How does a small antibody domain grip a surface where acidic, basic, polar and greasy side chains lie close together? Each charge or polar group that it covers gives up water and needs a new partner, while nonpolar patches need a close fit. That is the problem posed by a stretch of strands and loops on a DUF1254 domain-containing protein from Hyphomicrobiales. The binder is a 116-residue nanobody. Every structure and effect described here is a computer prediction, with nothing measured.

Target sequence: MGIKSVGAGIACLLVSTTWVQAAPRLLSRHGAWGVYSYGADTTRCYVLSVPVSKLPAGVDHGENFVTVSRTPVEEQPEAIMGYRLKPESDINVVIADQRFSMFTQDNKAWLQNAGEDRSMISAMRAGSKMTLFATSWRGTQTQYVYSLMGLSAALQASSACK

Starting nanobody: QVQLVESGGGLVRTGGSLRLSCAASGSLSSSKSVKWYRQAPGLQREWIATIASFGLTKYASSVEGRFTGSRENEETVYLYLNNLEPEDTAVYYCEVKDLKTFETYWGQGTQVTVSS

In silico complex, binder last:
Amino acid sequence: MGIKSVGAGIACLLVSTTWVQAAPRLLSRHGAWGVYSYGADTTRCYVLSVPVSKLPAGVDHGENFVTVSRTPVEEQPEAIMGYRLKPESDINVVIADQRFSMFTQDNKAWLQNAGEDRSMISAMRAGSKMTLFATSWRGTQTQYVYSLMGLSAALQASSACK
Amino acid sequence: QVQLVESGGGLVRTGGSLRLSCAASGSLSSSKSVKWYRQAPGLQREWIATIASFGLTKYASSVEGRFTGSRENEETVYLYLNNLEPEDTAVYYCEVKDLKTFETYWGQGTQVTVSS
Repeated sequence: MGIKSVGAGIACLLVSTTWVQAAPRLLSRHGAWGVYSYGADTTRCYVLSVPVSKLPAGVDHGENFVTVSRTPVEEQPEAIMGYRLKPESDINVVIADQRFSMFTQDNKAWLQNAGEDRSMISAMRAGSKMTLFATSWRGTQTQYVYSLMGLSAALQASSACK
Repeated sequence: QVQLVESGGGLVRTGGSLRLSCAASGSLSSSKSVKWYRQAPGLQREWIATIASFGLTKYASSVEGRFTGSRENEETVYLYLNNLEPEDTAVYYCEVKDLKTFETYWGQGTQVTVSS
């Protein structure tokens, strides 16, 4: 049994499966919010949560998320739905006594400018829950409740990604 | 309190153009969206366009490429209707949402009539 035959088998084992490192990586969790990197690049981070409740019951909501990422304008919230949104619709957002309206395209929604981003992030940091009201492409009216517990800590942790 | 007035409707031949205006008595700040709807006789109101801030727009497929919206200033939004056809005949409305309540405000509408 020569070194040459072992080298071929070892070469296959030495080729690490680096493709696994391309997936988003959870760096930490703060209450309802996780801090994620874009694969192995820990210099760029975002925070993400999933709904704690979804209405109506008995329909397929798919996967639903809210993320907060950094942009040239600092922190930008985005809603990502598990379905395509009705083109004419907005996503209405309620946080305590404050209300926001998110512009929709396909399955995503965001605020129209940096001033609105700052206002919504401020409300999210101060609140305990956030409710999103959406309309699917079929016209189904849907509702999602997100816990805001841990968001401020998650955002602070994400600022260390440099 | 915001009050809305649509204007610029009229009678036009097939292939013609019109410019509709949505004017507010209060501020239509650059962060607010204005939506356009139309209602043909006997039909439900149909969404046709959303004009948001900073050039962010979207259109119903029935009017995309023919209709173009723009914000003129804090008080006025335009909708340019080009290559009009008889099926575009309707009362055209603009809508704004009050973010304190999510209630919507509509103007009185402006009639567009396209003759063959």

Numbering runs sequentially along each chain, without an antibody scheme. All replacements are in the nanobody, and each candidate is built from and compared with the incumbent, the best design so far.

Q: Nanobody Ser31 in CDR1 rests against target Glu116, and Ala52 in CDR2 against target Phe103 and Gln112. What is the expected binding outcome of Ser31→Ile with Ala52→Ile?

A: Probably greatly diminished binding. No reliable complex is predicted, and the starting design stays. Isoleucine may crowd the space that alanine fills, or sit poorly beside the target's carboxylate, but the pair cannot show which replacement is responsible.

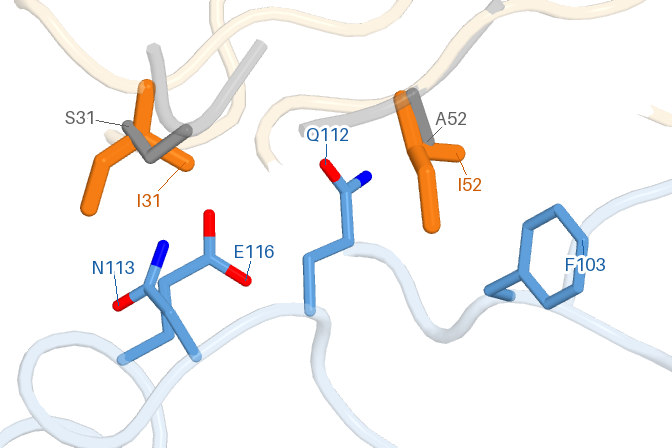
Ser31→Ile and Ala52→Ile are laid onto the incumbent's pose near target Phe103, Gln112, Asn113 and Glu116, with old side chains gray, new ones orange and target residues blue. Only one of the repeated predictions is pictured each time, with dashes for its possible hydrogen bonds; some don't hold up in repeat predictions, and the text doesn't count them.

Q: Thr101 in CDR3 only grazes target Arg99. Would you expect Thr101→Gln to help this binder engage the target?

A: No, it is predicted to hinder engagement severely, leaving no credible pose. So faint a contact does not explain the loss. Threonine's short, branched side chain may help shape CDR3.

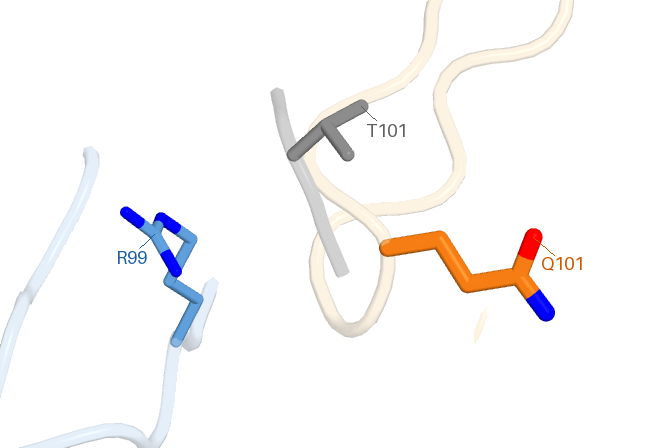
Thr101→Gln is laid onto the incumbent's pose beside target Arg99.

Q: In CDR2, Ser53 hydrogen-bonds to target Gln112 through both backbone and side chain, and Phe54 leans on target Asn113. Do you estimate that Ser53→Asn with Phe54→Asn improves, impairs or maintains binding?

A: It likely improves predicted binding, and this candidate becomes the incumbent. Both asparagines form backbone-to-backbone hydrogen bonds with target Gln112. Asn54 also packs against that residue and hydrogen-bonds to the backbone of target Leu111. In CDR3, Leu99 now meets target Gln112, while Lys100 trades a backbone hydrogen bond to target Arg99 for a salt bridge with target Glu116. Small amides plausibly suit this exposed target backbone, though neither replacement can be credited alone.

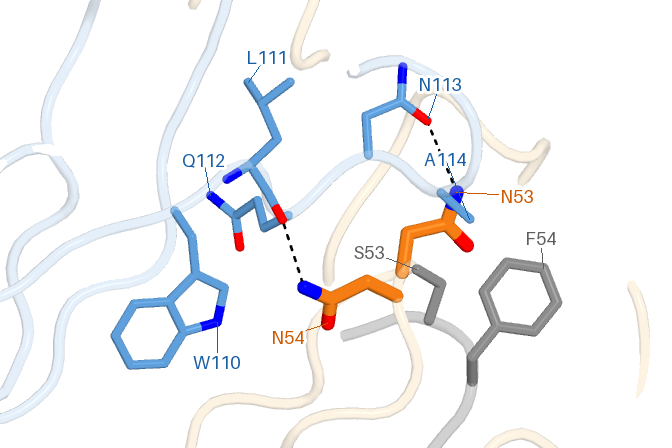
Ser53→Asn and Phe54→Asn appear with the earlier binder laid onto the candidate's pose, beside target Trp110 through Ala114.

Q: Ser33 in CDR1 makes only marginal contact with target Gln112. Is binding impaired by Ser33→Gly?

A: Yes, heavily, according to the prediction, which finds no dependable binding position. Little direct contact is at stake, so the cause is unclear. Glycine's extra backbone freedom may loosen CDR1.

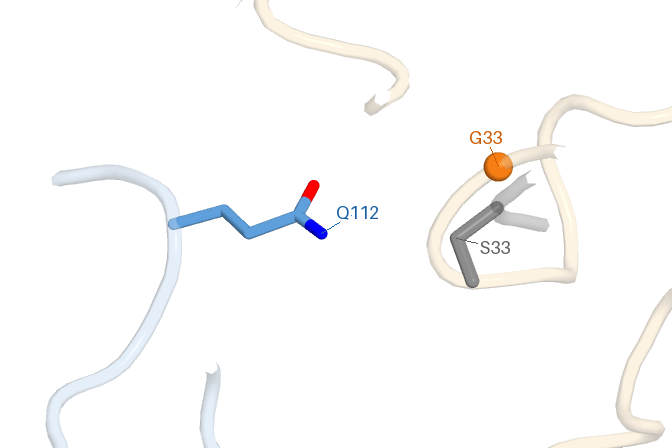
Ser33→Gly is shown beside target Gln112.

Q: Lys100 in CDR3 forms a salt bridge with target Glu116. What is the expected binding outcome of Lys100→Met?

A: Probably much weaker binding, with no convincing complex predicted. Methionine keeps a long, flexible chain but has no charge, which suggests that pairing with the target's glutamate matters in this incumbent.

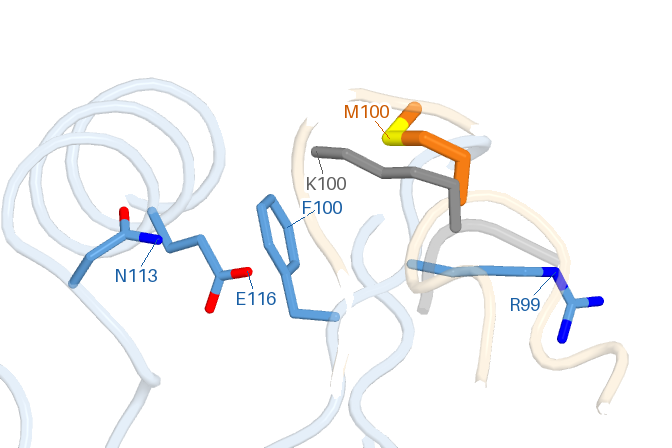
Lys100→Met is shown with target Arg99, Phe100, Asn113 and Glu116.

Q: Lys97 in CDR3 forms a salt bridge with target Asp90 and hydrogen bonds with target Asn92 and Ser101. Would you expect Lys97→Leu to help engagement?

A: No, it should hinder engagement badly, and the modelled pose becomes unreliable. Leucine can make none of those bonds and would presumably leave three polar target groups facing hydrocarbon.

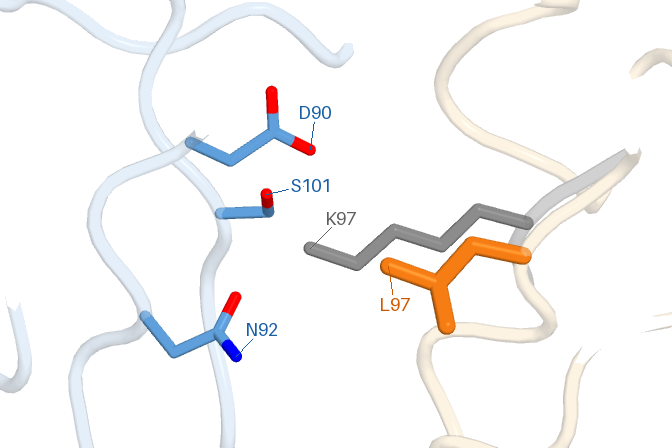
Lys97→Leu is laid onto the incumbent's pose near target Asp90, Asn92 and Ser101.

Q: Phe102 in CDR3 lies against target Asn92, Val94, Arg99 and Phe100. Do you estimate that Phe102→Tyr improves, impairs or maintains binding?

A: It likely impairs binding sharply, as no trustworthy pose is predicted. The only addition is a hydroxyl at the ring's tip, which may lack room or a hydrogen-bond partner in that direction.

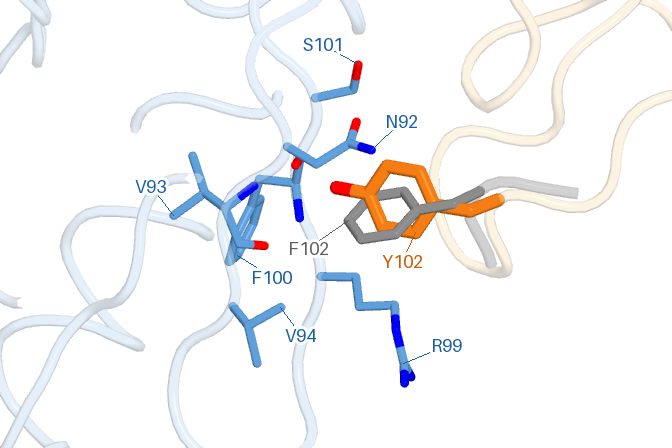
Phe102→Tyr is laid onto the incumbent's pose among target Asn92, Val94, Arg99 and Phe100.

Q: The incumbent's Lys97 still links target Asp90, Asn92 and Ser101. Is binding impaired by Lys97→Tyr?

A: Yes, the predicted loss is large, and no clear docking position emerges. Tyrosine can donate a hydrogen bond, but it is neutral and far less flexible. Polarity alone apparently cannot replace the lysine's charge and fit.

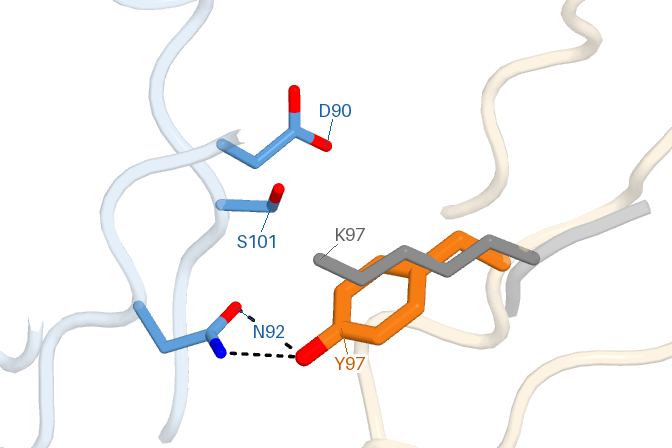
Lys97→Tyr is shown with target Asp90, Asn92 and Ser101.

Q: Lys97 meets those same three target residues with one compact ammonium group. What is the expected binding outcome of Lys97→Arg?

A: Probably diminished binding, though less drastically than with leucine or tyrosine. Arg97 keeps the salt bridge to target Asp90 and the hydrogen bond to target Asn92. The bond to target Ser101 disappears, and nanobody Phe102 loses touch with target Val94. Positive charge seems to preserve the pose, while the broad guanidinium fits less well. Lysine stays.

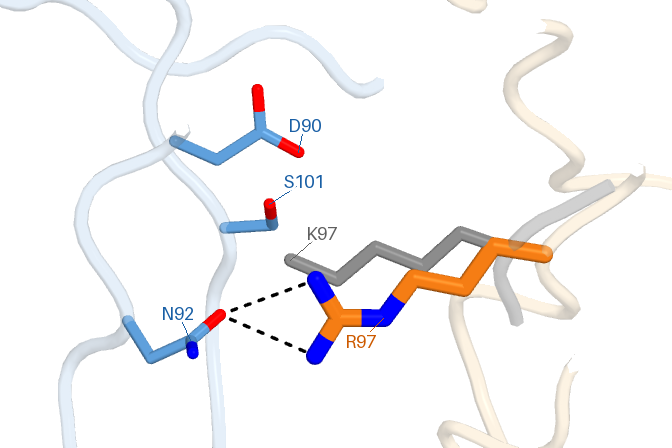
Lys97→Arg is shown with target Asp90, Asn92 and Ser101.

Q: Nanobody Thr101 lies between Lys100 and Phe102 and just brushes target Arg99. Would you expect Thr101→Pro to help engagement?

A: No, it should hinder engagement greatly, and the prediction offers no firm pose. Proline removes a backbone NH and restricts the chain, which could displace the neighbors that do grip the target.

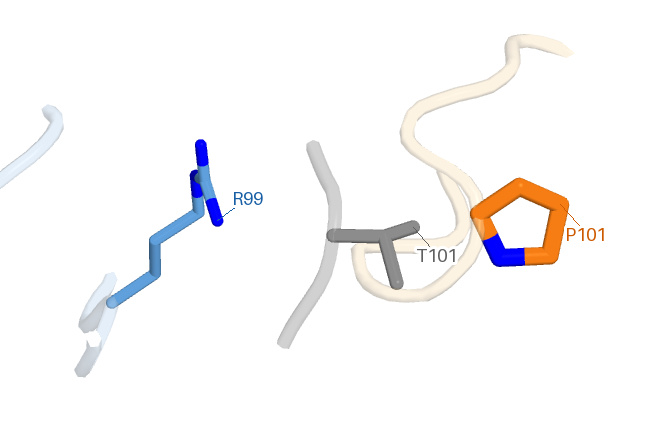
Thr101→Pro is laid onto the incumbent's pose beside target Arg99.

Q: Thr101 has little contact with target Arg99, and aromatic rings can stack against arginine. Do you estimate that Thr101→Trp improves, impairs or maintains binding?

A: It likely impairs binding severely, with no believable complex predicted. Three very different substitutes fare alike here. The contacts do not explain this, but a structural role for threonine within CDR3 would fit all three.

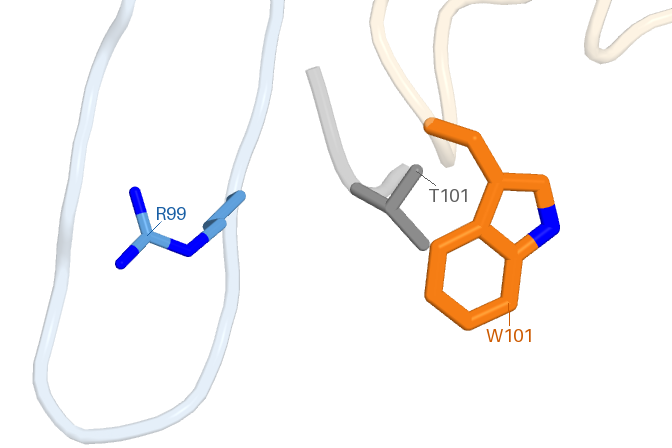
Thr101→Trp is shown beside target Arg99.

Q: Lys35 in CDR1 pairs with target Asp90 and hydrogen-bonds to the backbone of target Glu88, while Lys100 pairs with target Glu116. Is binding impaired by Lys35→Asn with Lys100→Asn?

A: Yes, it is predicted to fall steeply, and the pose is uncertain. Short, neutral amides cannot sustain either salt bridge. Losing the charge at position 100 could suffice, as methionine suggests, so the importance of Lys35 is not isolated.

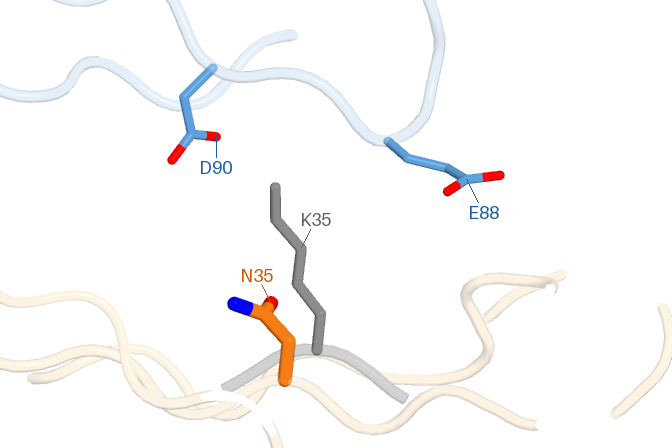
Lys35→Asn, one of the two replacements, is shown with target Glu88 and Asp90.

Q: Leu56 in CDR2 sits against the rings of target Phe103 and Trp110. What is the expected binding outcome of Leu56→Met?

A: Probably improved binding, and the candidate becomes the incumbent. Met56 touches the same two residues, so no new partner explains the gain. Its unbranched chain and polarizable sulfur may settle more comfortably against aromatic rings.

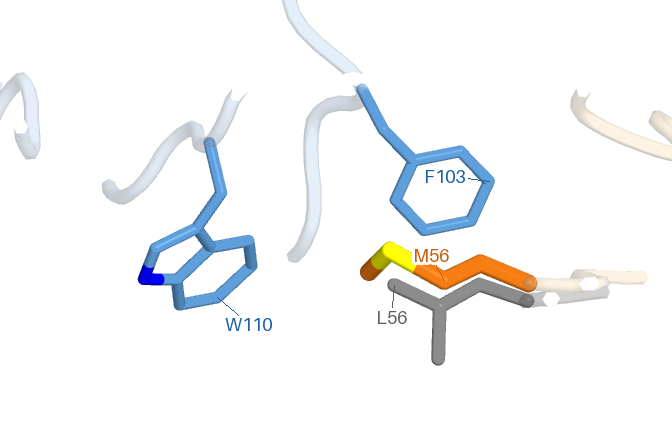
Leu56→Met is shown with target Phe103 and Trp110.

Q: Nanobody Phe102 continues to cover target Asn92, Val94, Arg99 and Phe100. Would you expect Phe102→Trp to help engagement?

A: No, it should hinder engagement, although a pose is still predicted. Trp102 packs against the first three residues and hydrogen-bonds to the backbone of target Phe100 instead of packing on it.

Contacts also shift elsewhere. Nanobody Ser30 gains a hydrogen bond to target Asn113, and Asn53 and Asn54 gain bonds to target Gln112. However, both asparagines lose contacts with target Ala114, and Asn54 loses its bond to the backbone of target Leu111. The larger ring may nudge the whole binder. Tryptophan's polar group finds a partner, perhaps explaining why it costs less than tyrosine, but phenylalanine stays.

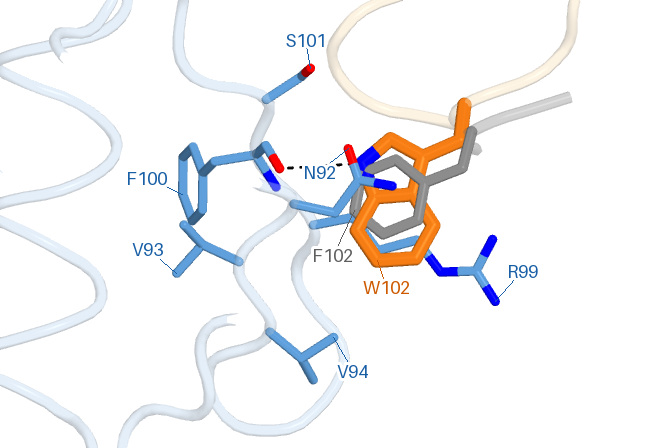
Phe102→Trp is shown among target Asn92, Val94, Arg99 and Phe100.

Q: In the present incumbent, Ser31 of CDR1 only skims target Asn113. Do you estimate that Ser31→Val improves, impairs or maintains binding?

A: It likely impairs binding greatly, and no secure pose is predicted. The slight contact explains little. A branched, nonpolar side chain may suit this polar edge poorly, which would also fit the earlier candidate containing Ile31.

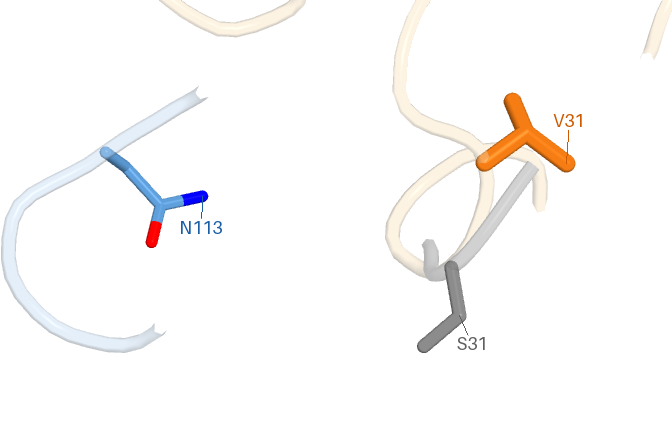
Ser31→Val is shown beside target Asn113.

Q: Ser31 keeps its light contact with target Asn113, on the loop that also carries target Glu116. Is binding impaired by Ser31→Arg?

A: Not at all; predicted binding is enhanced, and this candidate becomes the incumbent. Arg31 packs against target Asn113 and Glu116, hydrogen-bonds to the backbone of target Ala114, and forms a salt bridge with the glutamate. Its reach and positive charge probably supply what serine and valine cannot.

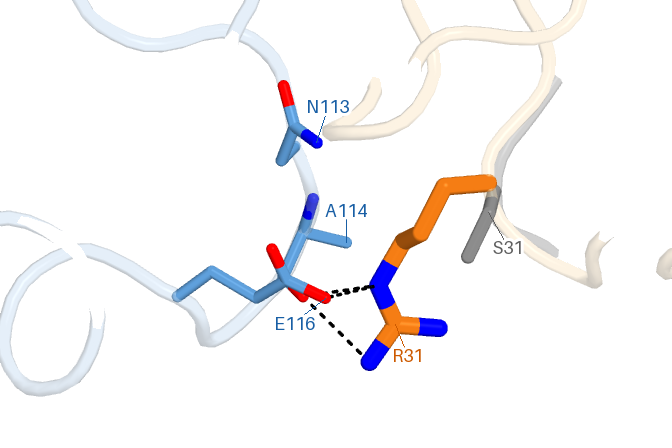
Ser31→Arg is shown with target Asn113, Ala114 and Glu116.

The best design overall carries Ser31→Arg, Ser53→Asn, Phe54→Asn and Leu56→Met. It is predicted to bind far better than the starting nanobody, with a confidently modelled interface.

Final nanobody: QVQLVESGGGLVRTGGSLRLSCAASGSLSSRKSVKWYRQAPGLQREWIATIANNGMTKYASSVEGRFTGSRENEETVYLYLNNLEPEDTAVYYCEVKDLKTFETYWGQGTQVTVSS

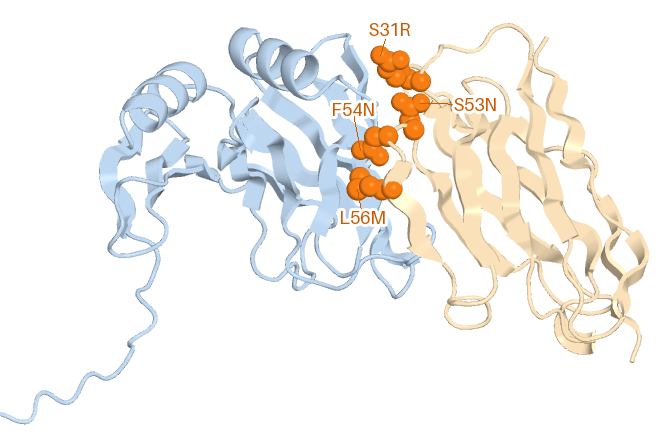
The whole final complex shows the target in pale blue, the nanobody in pale orange, and side chains that differ from the start as orange spheres.

For this target, the predictions favor positive charge at two acidic sites. Nanobody Lys35 and Lys97 meet target Asp90, and position 97 prefers lysine even over arginine. Nanobody Arg31 and Lys100 meet target Glu116. Nearby, the paired asparagines at nanobody positions 53 and 54 hydrogen-bond to the target backbone between Leu111 and Ala114, and nanobody Leu99 packs against target Ser101, Gln112 and Asn113.

The favored nonpolar contacts are methionine at nanobody position 56, against target Phe103, and phenylalanine at position 102, over target Val94 and its neighbors. Nanobody Thr50, Ala52 and Lys58 also lie against target Phe103. Lys58 adds hydrogen bonds to target Pro87, Ser89 and Thr104, and framework Trp47 rests on target Pro87 and Glu88. None of these four nanobody residues is tested alone.

The predictions argue against neutral residues at nanobody positions 97 and 100, branched nonpolar ones at 31, and tyrosine or tryptophan at 102. They also favor keeping nanobody Ser33 and Thr101, since a residue that hardly touches the target can still be costly to replace.